Engineer: We have a 63-residue minibinder against a C_GCAxxG_C_C family protein from Chloroflexota.

Target: MEKSLKAKKRFEETDFSCSQSVFSTLAPDLGMDEENALKIASAFGGGMSRHGEVCGAVTGALMSLGLEFGSASPDNEEKIRIASQKLMHQFKERNGSLLCRELLGYHLIVPEEREKAKESSVFNKVCPLLVKDATELAVKILNKS

Starting design: QPSERARRDRNNVRILARNYGITDPDFIDRAAAEYMRSDGDIAILDALIRAEFERRRRRRAAQ

Backbone model:
């Protein structure tokens, strides 16, 4: 099964966030175990802890690119910067925004809006496709190297 | 804001239709109008897109 479909299925069939679904699907092949990937990604759900900022599917993909293209050396960041900018540009071009609140139209930090979002079909229909798209874009960038 | 909501609604239509390989602007505009008339009922939108997907599949099979 393609990674993008695995990530989408994981998001649909578990309580994992968008970021956990993307990162935990990609991380094992990139040298990080699934448990640690889930822990690290857990802060990024709902557009960074429900703040409606950068979509969790995007941050999960960026973390994955970090495992492949990142460096512990502060003066060796060109590969990760180029890969990250490409992912963010392509995701925004295809989906219209990087921001969770703009993609969904709900402020998830407000409990009543989070309840409305979870009861609406937009969360259940749109977010899985964003997870699939971000994972697909990340895989293409990872394979091109 | 009405224009912000309209942009978001059309964008949602585009994302959902793309999953079925449907990208033509004429269908997206028609589906967006129906979606907005339903006050953003995504189940109606999903039904419209699935029906269009099936119509195109049947047309290909009949050729």
């Amino acid at each position: 099964m393609e990674k993008s479909l695995k990530a989408k299925k994981r998001f649909e069939e578990t309580d994992f966030s968008c970021s956990q679904s993307v990162f935990s699907t990609l991380a094992p092949d990139l040298g990080m175990d699934e448990e640690n990937a889930l822990k690290i990604a857990s802060a990024f759900g709902g557009g960074m802890s429900r703040h409606g900022e950068v979509c969790g599917a995007v941050t999960g993909a960026l973390m994955s690119l970090g495992l492949e293209f990142g460096s512990a050396s502060p003066d060796n960041e060109e590969k990760i910067r180029i890969a990250s900018q490409k992912l963010m540009h392509q995701f925004k071009e295809r989906n219209g925004s990087l921001l969770c609140r703009e993609l969904l139209g709900y402020h998830l930090i407000v409990p009543e809006e989070r309840e409305k979002a979870k009861e609406s079909s937009v969360f259940n229909k749109v977010c899985p496709l964003l997870v699939k798209d971000a994972t697909e874009l990340a895989v293409k960038i990872l394979n091109k190297s | 804001q009405p224009s912000e909501r309209a942009r978001r609604d059309r964008n949602n239509v585009r994302i959902l239709a793309r999953n079925y390989g449907i990208t033509d602007p004429d269908f997206i505009d028609r589906a967006a109008a129906e979606y907005m008339r339903s006050d953003g009922d995504i189940a109606i939108l999903d039904a419209l897109i699935r029906a269009e997907f099936e119509r195109r599949r049947r047309r290909r099979a009949a050729q």

How does it sit?

Analyst: All structures and binding effects here are computed, not measured, and may be mistaken. Residues numbered above 63 are the target's, the rest the binder's. The binder's first helix runs past R94, N95, V126 and L129, its opening loop touches G105, and its third helix meets S121, V122 and K125.

Engineer: What about N12D+I15Q? In the first helix, N12 rests on V126, and I15 on N95 and L129.

Analyst: The pair is predicted to destabilize the complex greatly, leaving no reliable pose. Added charge and polarity probably suit this hydrophobic patch poorly.

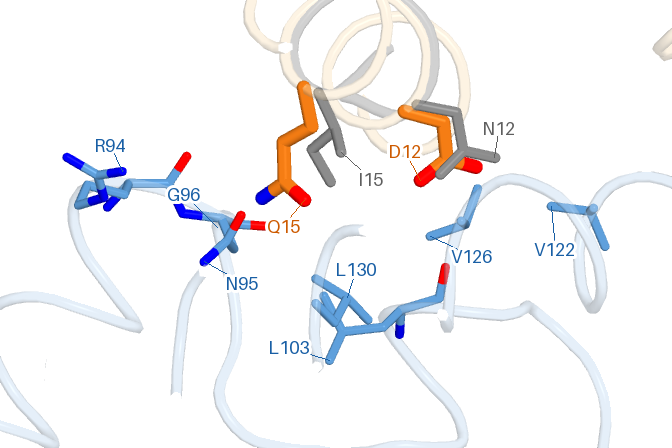
N12D+I15Q near N95 and V126, with old side chains gray, new ones orange and target residues blue. In every panel, a dashed line is a polar contact in that particular model; only those that persist from model to model count as bonds in the text.

Engineer: And I15T+R18H? R18 lies against R94 despite their like charges, and hydrogen-bonds to its backbone and to N95.

Analyst: Strong destabilization is predicted, with no dependable placement. Threonine offers less nonpolar surface and histidine less reach, so either could be responsible.

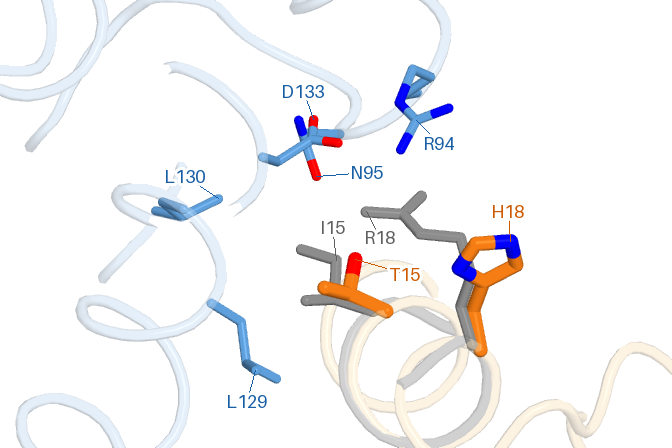
I15T+R18H beside R94, N95 and L129.

Engineer: In the opening loop, R5 has no lasting contact and R8 touches G105. What does R5H+R8L do?

Analyst: It is predicted to stabilize the complex and becomes the parent. L8 settles on S121 and V122, while H5 grazes G105 and Y106. Hydrogen bonds form from A6's backbone to Y106 and from N12 to L103's backbone, and I15 reaches V126. Leucine plausibly suits V122, though the mutations aren't separated.

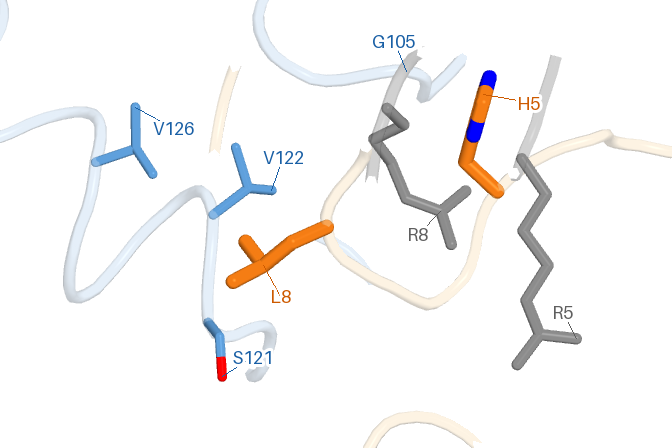
R5H+R8L near G105, S121 and V122.

Engineer: How about L16P+R18Q? L16 lies on K125 and V126, and R18 still meets R94 and N95.

Analyst: This should destabilize the complex severely, and no convincing pose emerges. Proline tends to break helices, and glutamine lacks arginine's length and charge.

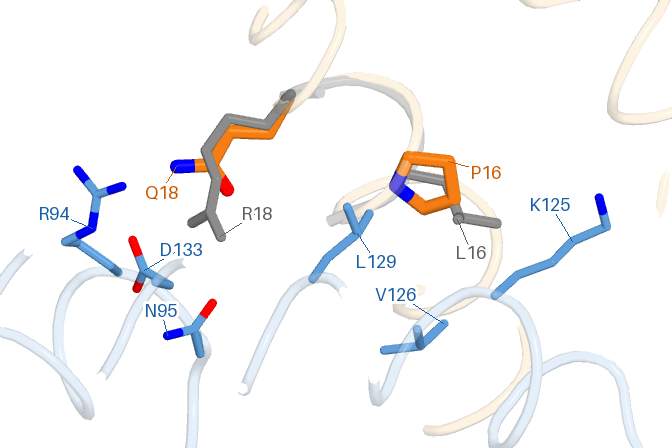
L16P+R18Q near R94, N95, K125 and V126.

Engineer: Then L16I+A43N? A43, in the third helix, has no steady contact.

Analyst: The prediction is destabilization. I16 keeps leucine's partners and N43 finds none, but L8 leaves S121 and V122, and A6 loses its Y106 bond. The local contacts don't explain why the loop lets go.

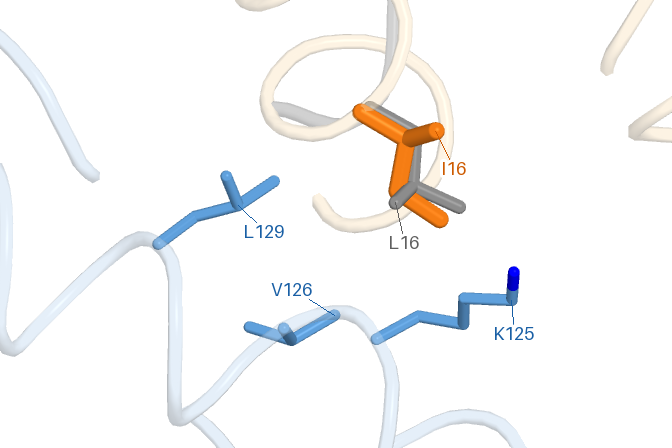
L16I beside K125, V126 and L129.

Engineer: What of L8R+N12H? L8 sits on S121 and V122, while N12 bonds to L103's backbone and touches V126.

Analyst: Predicted stability is about unchanged, so the parent stays. H12 keeps asparagine's contacts, and R8 turns to L104 and G105. N19 bonds to K132, but the A6 and N11 hydrogen bonds go, so gains and losses may cancel.

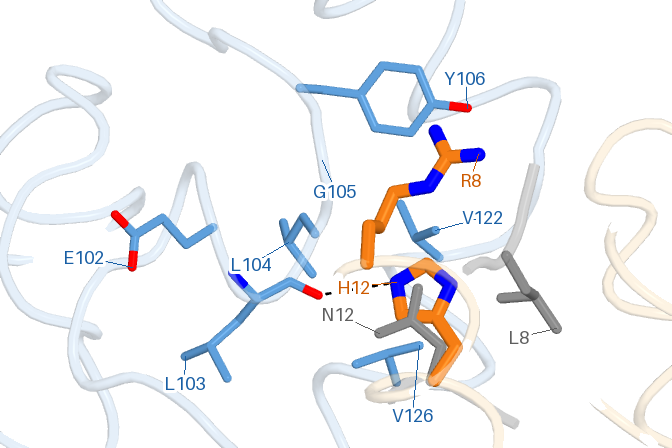
L8R+N12H among L103, L104, G105 and V126.

Engineer: S3D+R18K changes a loop serine with no steady contact and the arginine beside R94 and N95. What happens?

Analyst: The complex is predicted to be far less stable, with no trustworthy pose. Lysine keeps the charge but perhaps cannot replace arginine's hydrogen bonding, although S3D may contribute.

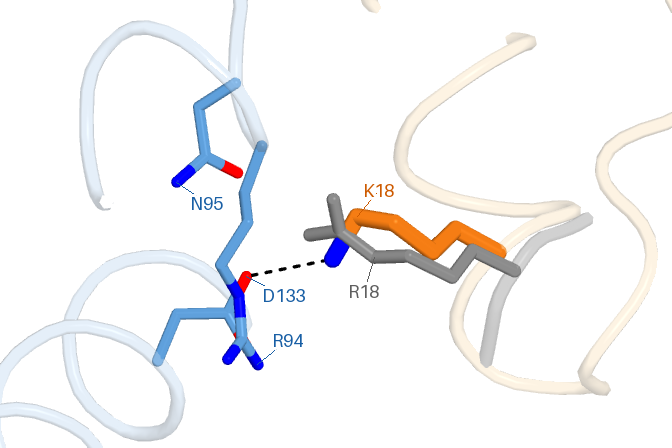
R18K near R94, N95 and D133.

Engineer: And L16I+D41N? L16 is on K125 and V126, and D41, in a loop, has no regular partner.

Analyst: This variant is predicted to stabilize the complex and is the new parent. I16 keeps the same contacts and N41 makes none. L8 leaves S121, but R7's backbone bonds to Y106, and N19 to K132. Since L16I fared differently with A43N, the accompanying mutation seems to matter.

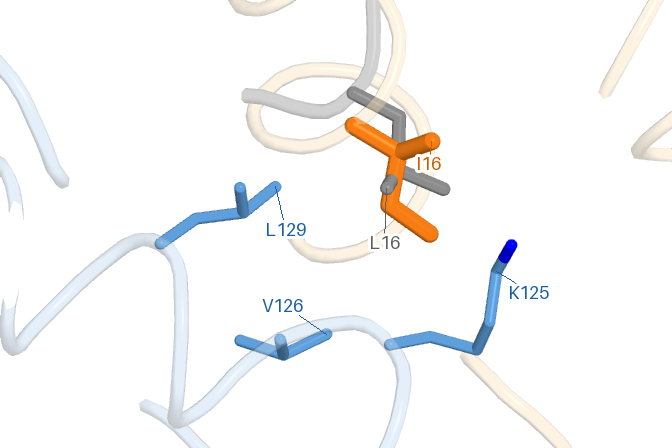
L16I alongside K125, V126 and L129.

Engineer: What about L8M+N11L? L8 touches V122, and N11, in the first helix, bonds to N95's backbone.

Analyst: A large destabilization is expected, and the binder has no clear placement. Leucine's side chain cannot make that hydrogen bond, though methionine may also fit poorly.

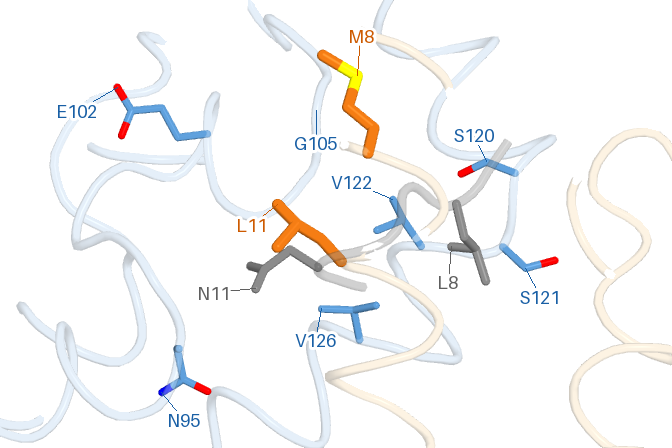
L8M+N11L near N95 and V122.

Engineer: I42, in the third helix, leans on K125. What does I42A do?

Analyst: Alone, it is predicted to destabilize the complex greatly, leaving the pose uncertain. Alanine is probably too short to cover the lysine's nonpolar stem.

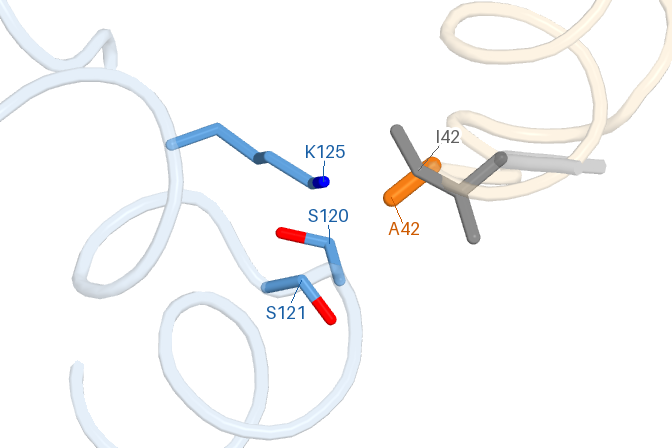
I42A near S121 and K125.

Engineer: And N19A? That first-helix asparagine touches L129 and bonds to K132.

Analyst: The predicted stability hardly moves, and the parent is kept. A19 still touches L129, so the lost K132 bond seems dispensable.

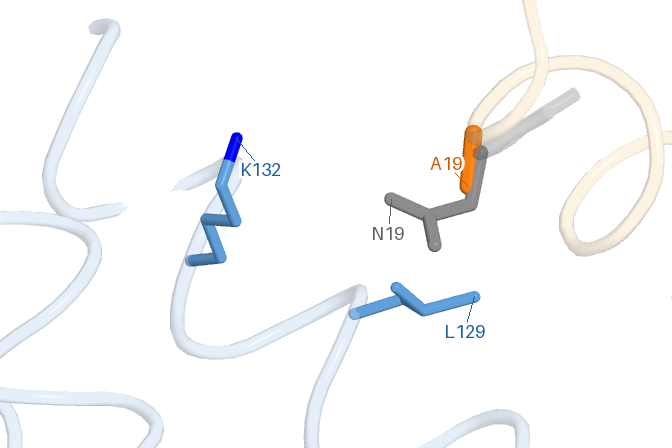
N19A beside L129 and K132.

Engineer: How does N12V+N19Y fare? N12 meets L103's backbone and V126, and N19 meets L129 and K132.

Analyst: It is predicted to destabilize the complex. The binder shifts, with V12 on V122 and Y19 on L129, and both positions lose their hydrogen bonds. Given N19A, the missing L103 bond or tyrosine's bulk is a likelier cause than losing K132.

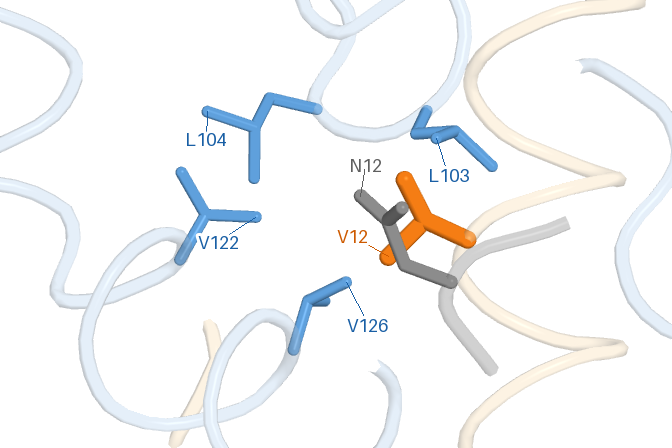
N12V near L103, V122 and V126.

Engineer: What about L8N, at the leucine touching V122?

Analyst: Destabilization is the prediction. The binder moves, N8 goes to G105, and the bonds from R7 to Y106 and N12 to L103 disappear. Leucine's hydrophobic contact probably helps position the loop.

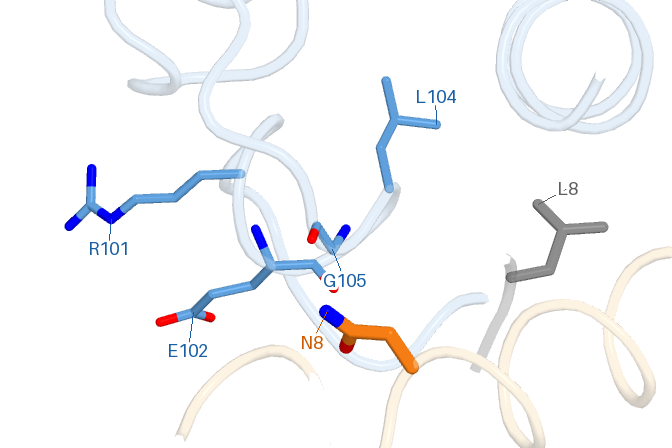
L8N near E102, L104 and G105.

Engineer: And N12H alone, replacing the asparagine at L103 and V126?

Analyst: It is predicted to stabilize the complex and is carried forward. H12 bonds to the backbones of L103 and L104 and presses against L104, V122 and V126. The ring apparently fills more space while still hydrogen-bonding. L8R may have masked this benefit earlier, though that parent differed.

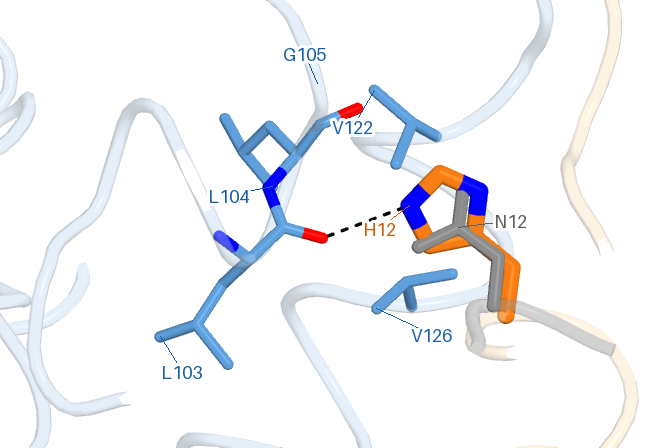
N12H among L103, L104, V122 and V126.

Engineer: What does A43N do by itself? The alanine still has no steady partner.

Analyst: It should destabilize the complex sharply. N43 bonds to S121, but the binder shifts and A6 loses the parent's contacts with Y106, K116 and S120. The larger side chain may force that move, and could explain the L16I+A43N result too.

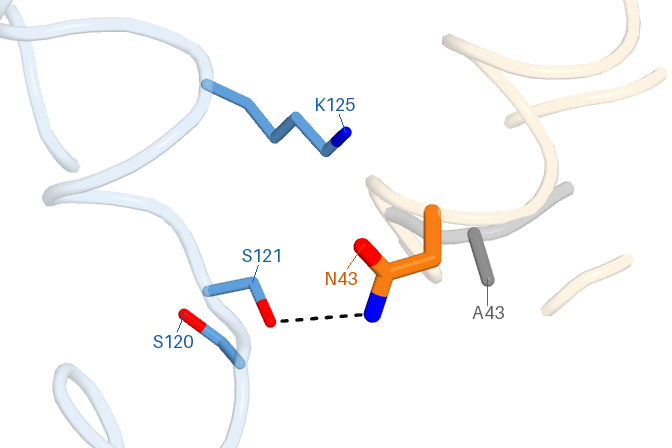
A43N near S120, S121 and K125.

Engineer: What about I42A in this parent, where I42 covers S121 and K125?

Analyst: Again the complex is predicted to be much less stable. A42 only brushes K125, and A6 loses Y106. This position seems to need nonpolar bulk in both parents.

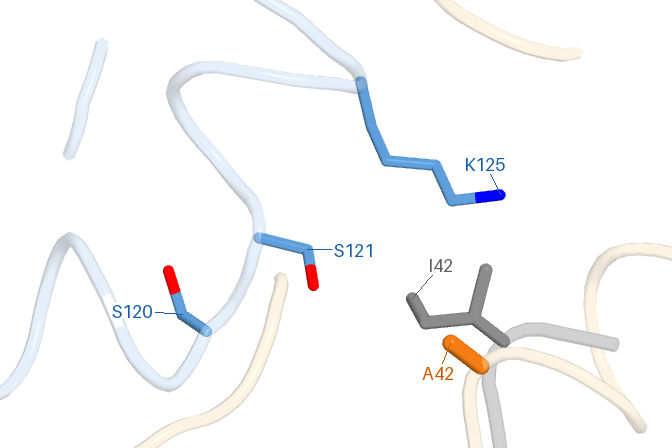
I42A beside S120, S121 and K125.

Engineer: And L8R+R14Q? L8 now rests on V122 and K125, and R14, in the first helix, bonds to R94's backbone.

Analyst: Together they are predicted to destabilize the complex heavily. The pose changes, R8 turns to L104 and G105, Q14 has no lasting contact, and A6 leaves Y106, K116 and S120. Losing either the leucine packing or arginine's reach could be the cause.

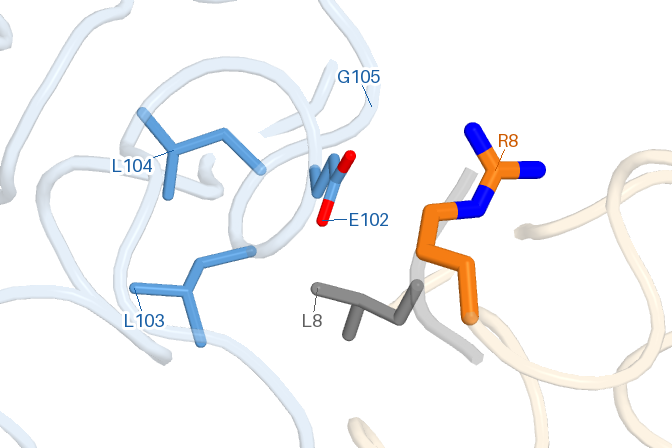
L8R near L103, L104 and G105.

Engineer: How about R14Q+A43N, changing that R94-bonded arginine and the partnerless alanine?

Analyst: Major destabilization is predicted. Q14 loses R94, N43 bonds to S121, and the shifted binder gives up the same A6 contacts. A43N alone does much the same, so R14Q's share is unclear.

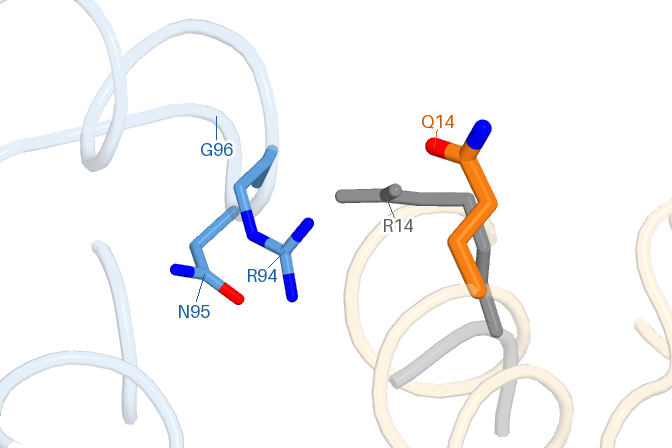
R14Q near R94, N95 and G96.

Engineer: Which design comes out best, and what does this target want?

Analyst: The best carries R5H+R8L+N12H+L16I+D41N. It is predicted to form a far more stable complex than the start, with a confidently modelled interface.

Final design: QPSEHARLDRNHVRIIARNYGITDPDFIDRAAAEYMRSDGNIAILDALIRAEFERRRRRRAAQ

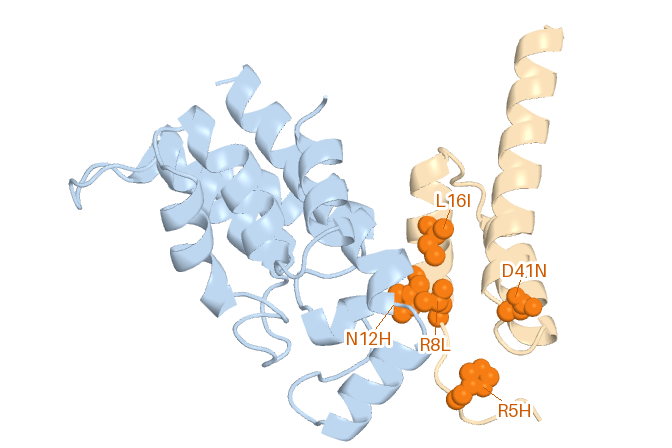
The final complex, with the target pale blue, the binder pale orange and side chains that differ from the start as orange spheres.

Analyst: The predictions favor nonpolar cover for V122, V126, L129 and the stem of K125, supplied by L8, I15, I16 and I42. At position 12 they favor histidine, which both packs and bonds to the target's backbone. The opening loop lies close to Y106, and D46 pairs with K125. N11 and R14 bond to the backbones of N95 and R94, and R18 now forms a salt bridge with D133. Keeping those three and I15 is prudent, though none was changed alone. Position 19 tolerates alanine.

The predictions argue against shrinking I42, putting asparagine at 8 or 43 and, less directly, placing proline in the first helix. A new hydrogen bond appears to be a poor trade if it pulls the opening loop off the target.